Biochemist: The target is a DUF7907 domain-containing protein from Talaromyces, or possibly one domain of it: MRFTLASAASVLAFAASASAATQKSYLQASPDEYLSASIAIDGFTHYALLTDAKSATPAIVTATGGEVQVDLSALSGQGVTGLLTLEDKEGFSGLKHAIFGNPAVVTATSGFDLAGPADDETLTLQRTTFHGWYACSAGVGVKQLYWSDWANYNGSAPTTCEKVTLTRVWL

The starting design is a 72-residue minibinder: GLLTEAYDALKRVMKAVIAGKSGELDKNFARAARLINELEKEPPTPESERLIRKFRKLEDNWPEVRAEVYSN

Predicted structure:
């Protein structure tokens, strides 16, 4: 008798959904900089930003597949989620866009993991094309988060961009 | 141009999806499909390819997305 391969992972995710709320966290680059979603640029796509904690976007890193899902309820209405997607699209100075896309129109980037000690877990991605996160000034005191597909980008980064890590912070 | 029209059509579909409003949903989807089909006949650009890919993803999900909207 074949019970589905998703039984254990689905049961854990299903049980979390059934119990009340899935455990959400923030992803933090520095004491005052948290991963957040922009307002929608086209009704279903949001840029990844770094903002203060008040505007931070709650996130879940899924156990199966290693996808980052974000809660866009504050921006787009109750129940709306976004999927972290690393676009192969020039964003700034050779860096590429990271977006939160509507699940109906994007496929989430998979393979993310939270690595390191329990009080200092960082978001990692073991993909040969992924060479780190960069925060670049976007005017008005807000930084935008980009990714690089170029291993040596840090040596060529403009002064307005800085390599960052994203660390899980529980709500 | 055609790229802009197709993009605007997809935006209208997704606005209705997010709002849970079924009234013009099928009409808006059909229009977006027609414009995307025409766009696909033109020489590809990175922008047009990304837009077409997003619509084809929506198209693959459409039975489930549509059902969700109509259940509200």
């Amino acid at each position: 008798m074949r019970f589905t391969l998703a039984s254990a992972a689905s049961v854990l995710a299903f049980a979390a959904s059934a119990s009340a709320a899935t455990q959400k966290s923030y992803l933090q680059a520095s004491p005052d900089e948290y991963l957040s979603a922009s307002i929608a640029i086209d009704g279903f796509t949001h840029y990844a930003l770094l903002t203060d904690a008040k505007s931070a976007t709650p996130a879940i890193v899924t156990a199966t597949g290693g996808e980052v899902q974000v809660d866009l309820s504050a921006l787009s209405g109750q129940g709306v989620t976004g999927l972290l997607t690393l676009e192969d699209k020039e964003g700034f100075s050779g860096l590429k866009h990271a977006i939160f896309g509507n699940p109906a129109v994007v496929t989430a980037t998979s393979g993310f993991d939270l690595a390191g000690p329990a009080d200092d877990e960082t978001l990692t991605l073991q993909r040969t094309t992924f060479h780190g996160w960069y925060a670049c000034s976007a005017g008005v005191g807000v930084k935008q988060l980009y990714w690089s597909d170029w291993a040596n980008y840090n040596g060529s980064a403009p002064t307005t961009c800085e390599k960052v890590t994203l660390t899980r912070v529980w709500l | 141009g055609l790229l802009t029209e197709a993009y605007d059509a997809l935006k209208r579909v997704m606005k209705a999806v997010i709002a849970g409003k079924s009234g013009e949903l099928d009409k808006n989807f059909a229009r977006a499909a027609r414009l995307i089909n025409e766009l696909e006949k033109e020489p590809p650009t990175p922008e047009s390819e990304r837009l077409i890919r997003k619509f084809r993803k929506l198209e693959d999900n459409w039975p489930e997305v549509r059902a969700e909207v109509y259940s509200n």

How does it sit?

Structural biologist: All structures and binding effects here are computed, not measured. The binder lays helices 1 and 3 against target loops. On helix 1, Tyr7 hydrogen-bonds to the target's Asp42, while Leu10 and Met14 rest on its Phe44. On helix 3, Lys54 forms a salt bridge with the target's Glu87, and Leu58 and Asn61 hydrogen-bond to its Ala104 backbone. This design is our first baseline.

Biochemist: What about glycine in place of the binder's Tyr7 and phenylalanine in place of Asn61?

Structural biologist: Predicted binding is sharply reduced, and no reliable pose emerges. Neither new residue can make its predecessor's side-chain hydrogen bond, to the target's Asp42 or Ala104, though either loss could be responsible.

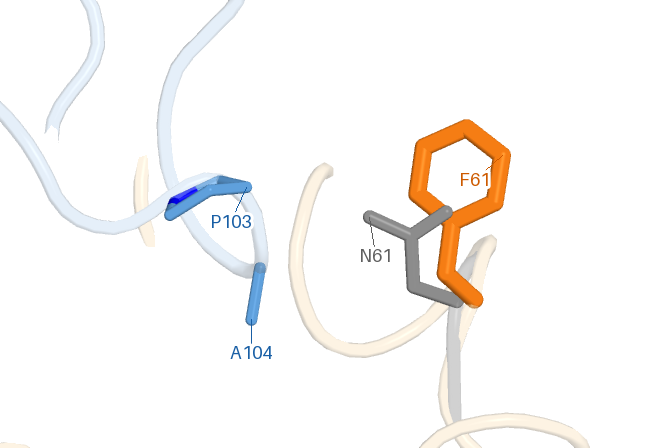
Phenylalanine (orange) in place of Asn61 (gray), overlaid on the baseline pose, with target residues Pro103 and Ala104 in blue. Dashes in these pictures mark polar contacts in a single prediction; the description keeps to bonds found in a majority of the models.

Biochemist: And arginine in place of Lys54, with isoleucine in place of Leu58?

Structural biologist: The modelled interface deteriorates badly, leaving the binder's placement uncertain. Arginine keeps the charge that pairs with the target's Glu87, and isoleucine keeps the backbone that bonds to Ala104, so shape may matter at one position or both.

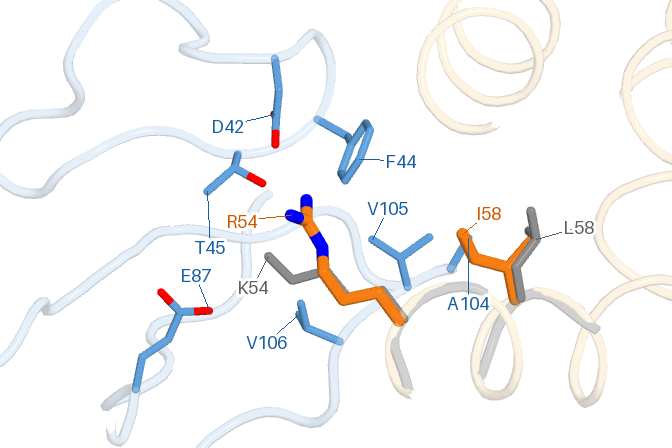
Arginine and isoleucine in place of Lys54 and Leu58, overlaid on the baseline pose near target Glu87, Ala104 and Val105.

Biochemist: Alanine in place of Lys11, and aspartate in place of Glu68?

Structural biologist: This variant is predicted to bind more tightly. Alanine still touches the target's Asp42, as lysine did. Asp68, on helix 3, meets the target's Met1, Arg2 and Phe3, where glutamate had no lasting partner. The binder's Lys15 also reaches Gly43, and its Ile18 reaches Ser76. The credit cannot be divided, and both replacements enter the baseline.

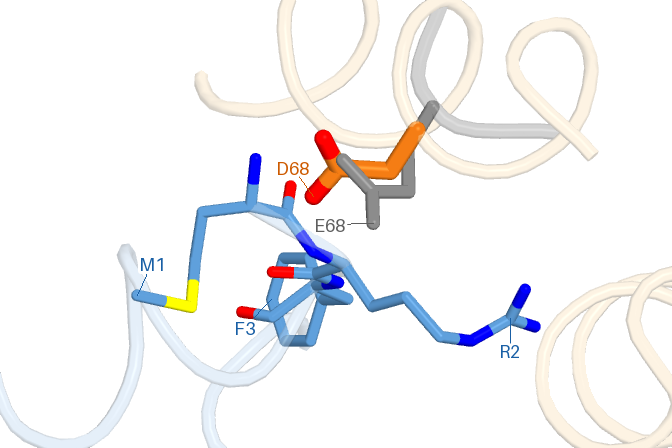
Aspartate in place of Glu68, with target Met1, Arg2 and Phe3.

Biochemist: What of leucine in place of Lys54 and tryptophan in place of Leu58?

Structural biologist: Predicted binding is greatly reduced, with no dependable pose. Leucine cannot form the salt bridge to the target's Glu87, and tryptophan may be too bulky where Leu58 lies against Val105.

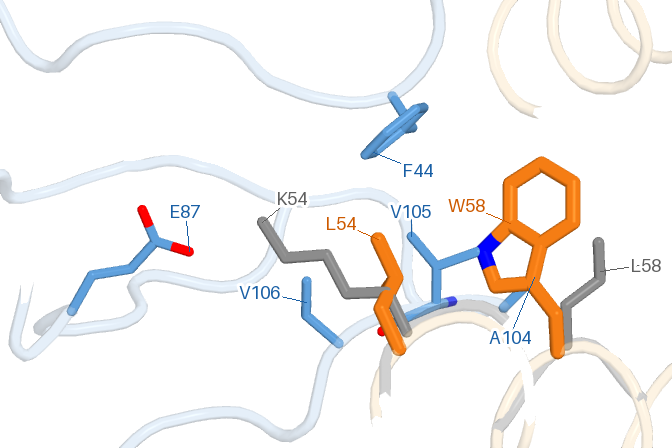
Leucine and tryptophan in place of Lys54 and Leu58, overlaid on the baseline pose near target Glu87 and Val105.

Biochemist: Histidine in place of Arg50, with isoleucine in place of Asp68?

Structural biologist: It is predicted to bind much more weakly. Arg50 hydrogen-bonds to the target's Asp88 backbone and lies against Lys89; the shorter histidine touches Glu87 and Lys89 without that bond. Ile68 lets go of the target's first residues, the binder shifts, and its Ile18 leaves Ser76. Either replacement could be the cause.

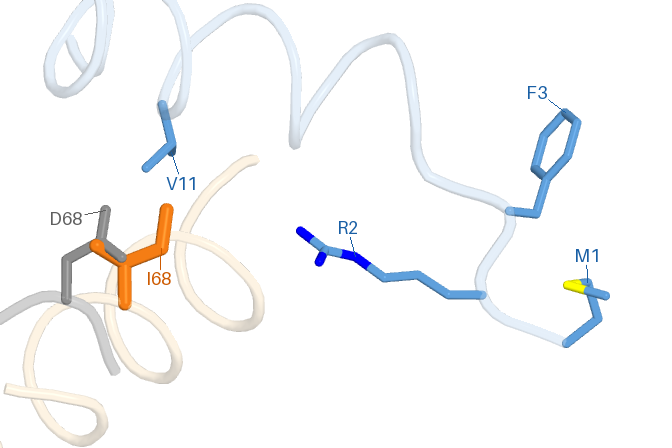
Isoleucine in place of Asp68, with target Met1, Arg2, Phe3 and Val11.

Biochemist: How does tryptophan in place of Tyr7 fare?

Structural biologist: Predicted binding is essentially unchanged. Tryptophan packs less against the target's Asp42 but keeps a hydrogen bond to it, presumably through the ring NH. The baseline retains tyrosine.

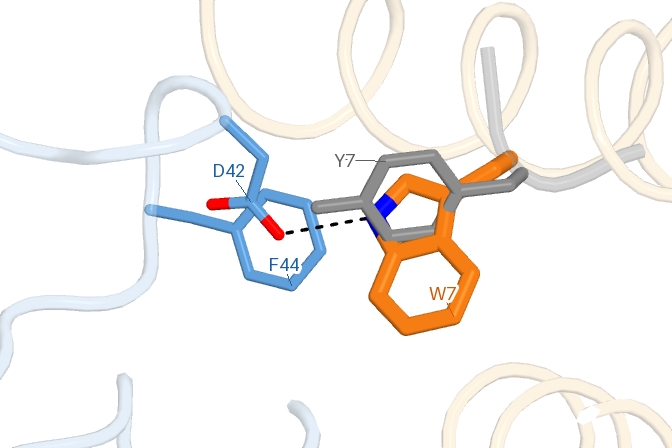
Tryptophan in place of Tyr7, with target Asp42 and Phe44.

Biochemist: Serine in place of Lys15?

Structural biologist: The modelled interface deteriorates severely, and the binder finds no convincing position. Lys15 extends from helix 1 to the target's Gly43, beside the acidic Asp42. Serine probably lacks the reach or charge this loop favors.

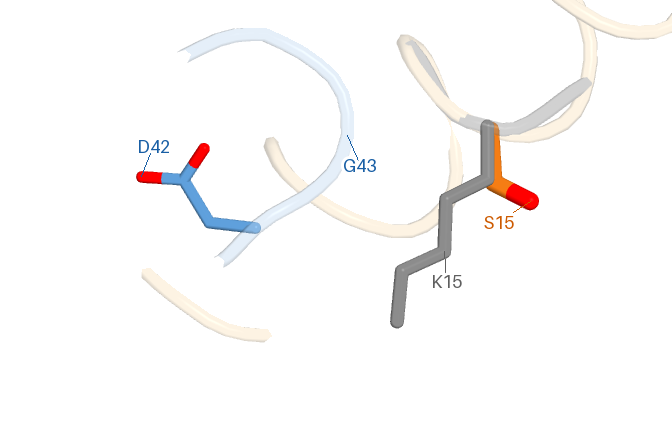
Serine in place of Lys15, overlaid on the baseline pose near target Asp42 and Gly43.

Biochemist: Valine in place of Ala11, together with isoleucine in place of Lys15?

Structural biologist: Predicted binding is strongly reduced, without a trustworthy pose. The original residues touch the target's Asp42 and Gly43. Branched, nonpolar side chains may suit that polar loop poorly, and losing the lysine could suffice by itself.

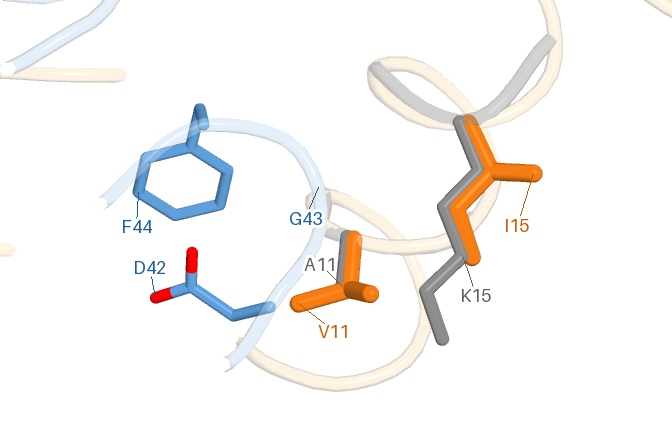
Valine and isoleucine in place of Ala11 and Lys15, overlaid on the baseline pose near target Asp42, Gly43 and Phe44.

Biochemist: And methionine in place of Ile18?

Structural biologist: The modelled interface improves. Isoleucine touches the target's Ser76, whereas the longer, flexible methionine reaches Val80, plausibly a better partner for a hydrophobic side chain. Along the same helix, Met14 gains contact with the target's Gly43, and Lys15 moves from Gly43 to Asp42. Met18 joins the baseline.

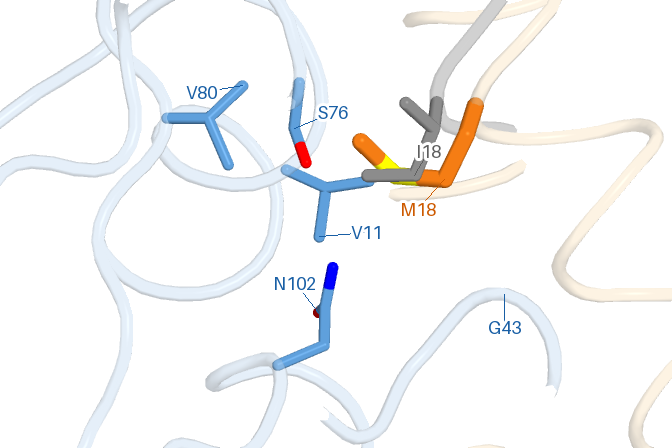
Methionine in place of Ile18, with target residues including Ser76 and Val80.

Biochemist: Phenylalanine in place of Tyr7?

Structural biologist: That variant is predicted to bind far more weakly. The ring still rests on the target's Asp42, but without the hydroxyl there is no hydrogen bond. The binder's Met14 loses Gly43, which Lys15 touches again. Since tryptophan was tolerated, a hydrogen-bond donor seems to be what counts.

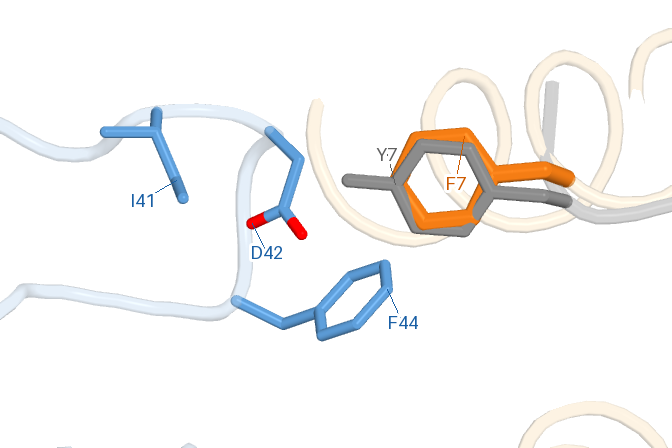
Phenylalanine in place of Tyr7, with target Ile41, Asp42 and Phe44.

Biochemist: What about aspartate in place of Tyr7?

Structural biologist: Predicted binding is heavily reduced. The hydrogen bond gives way to a negative charge beside the target's Asp42, which probably repels it. The pose shifts: the binder's Met14 leaves Gly43, Lys15 meets it, and Asp68 touches the target's Val11.

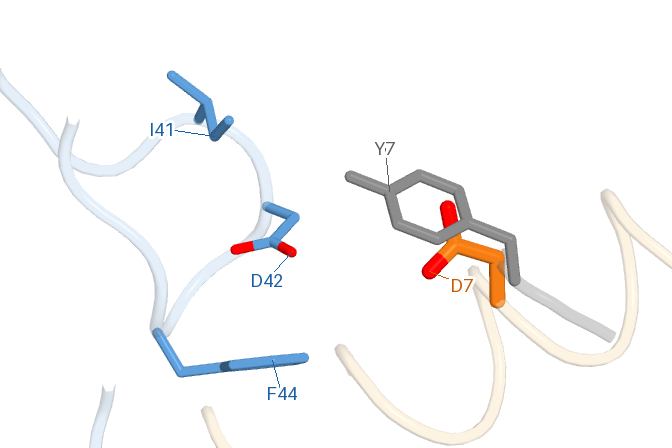
Aspartate in place of Tyr7, with target Ile41, Asp42 and Phe44.

Biochemist: Tyrosine in place of Ala11, and glutamine in place of Lys54?

Structural biologist: The modelled interface deteriorates drastically, and no pose is credible. Tyrosine may crowd the target's Asp42, while neutral glutamine gives up the salt bridge to Glu87. Their effects cannot be separated.

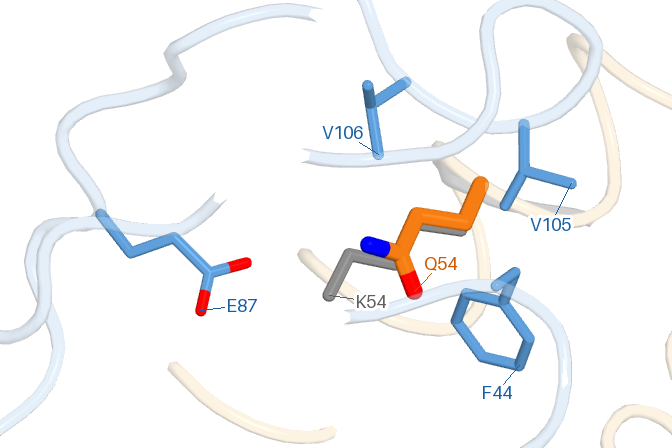
Glutamine in place of Lys54, overlaid on the baseline pose near target Glu87 and Val105.

Biochemist: Tyrosine in place of both Ala11 and Met14?

Structural biologist: Predicted binding is greatly reduced, with the placement unresolved. Met14 nestles among the target's Gly43, Phe44, Asn102 and Val105, where a rigid ring may not fit. Tyrosine at 11, next to Asp42, could equally be responsible.

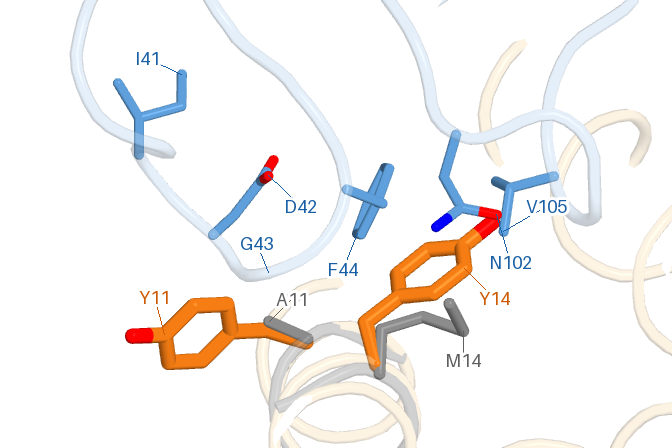
Tyrosines in place of Ala11 and Met14, overlaid on the baseline pose near target Asp42, Phe44 and Val105.

Biochemist: Aspartate in place of Glu38?

Structural biologist: Predicted binding stays about the same. This position is on helix 2, and neither side chain keeps any contact with the target. The baseline keeps glutamate.

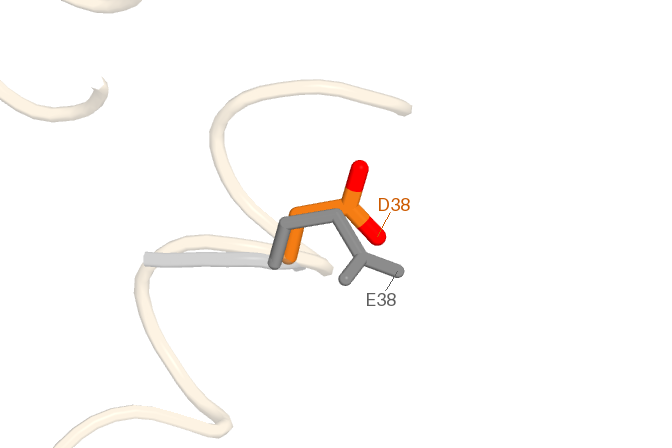
Aspartate in place of Glu38, with no target residue close enough to draw.

Biochemist: Tyrosine in place of Lys15?

Structural biologist: It is predicted to bind much more weakly, and no clear pose forms. The baseline's lysine lies against the target's Asp42. Serine, isoleucine and tyrosine differ in size but are all uncharged, suggesting that a flexible, positive side chain matters here.

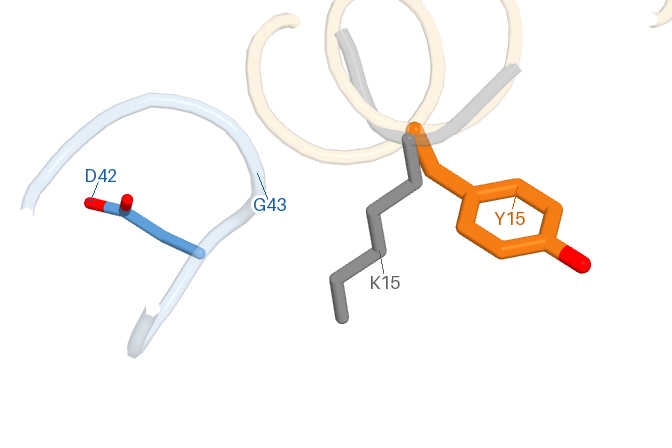
Tyrosine in place of Lys15, overlaid on the baseline pose near target Asp42 and Gly43.

Biochemist: Methionine in place of Leu10?

Structural biologist: The modelled interface deteriorates markedly. Methionine keeps leucine's contact with the target's Phe44 and adds Val105, but the binder's Met14 loses Gly43 and Lys15 loses Asp42. The longer side chain may unsettle helix 1, although the contacts do not fully explain so large a drop.

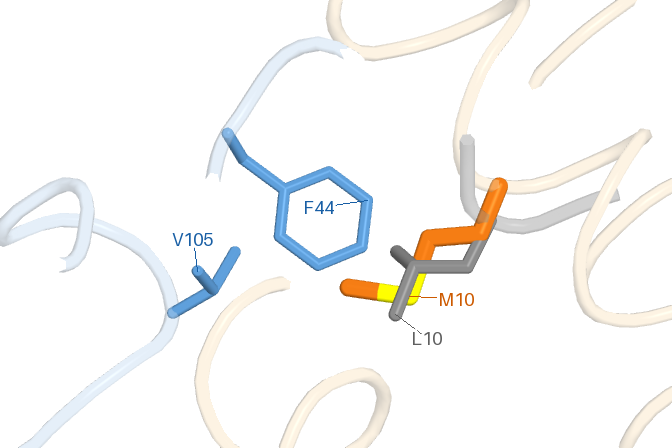
Methionine in place of Leu10, with target Phe44 and Val105.

Biochemist: Which design comes out best overall?

Structural biologist: The one with alanine in place of Lys11, methionine in place of Ile18 and aspartate in place of Glu68. It is predicted to bind far more tightly than the start, with a confidently modelled interface: GLLTEAYDALARVMKAVMAGKSGELDKNFARAARLINELEKEPPTPESERLIRKFRKLEDNWPEVRADVYSN

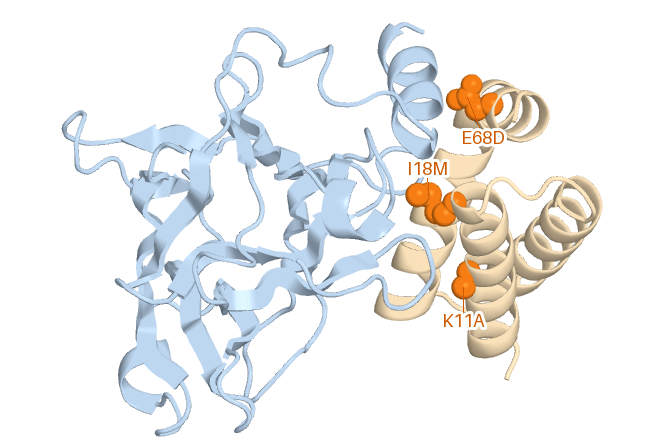
The final complex, with the target pale blue, the binder pale orange and the changed side chains as orange spheres.

Biochemist: So what does this target want from a binder?

Structural biologist: On helix 1, the predictions favor an aromatic hydrogen-bond donor at 7 and lysine at 15, both facing the target's Asp42, with alanine between them at 11. They favor leucine at 10 and methionine at 14 against the target's Phe44, and methionine at 18 reaching its Val80.

On helix 3, they favor keeping Arg50 for the target's Asp88 backbone, Lys54 for its Glu87, and Lys57, Leu58 and Asn61 along its loop from Ala104 to Thr107. That evidence is looser, since Lys57 is never varied and the others, like positions 11 and 14, change only in pairs. Asp68 has no steady contact in the final model, so its role is uncertain.

The predictions argue against losing the donor or adding negative charge at 7, removing the charge at 15, and putting methionine at 10. More tentatively, they disfavor bulky rings at 11, 14, 58 and 61.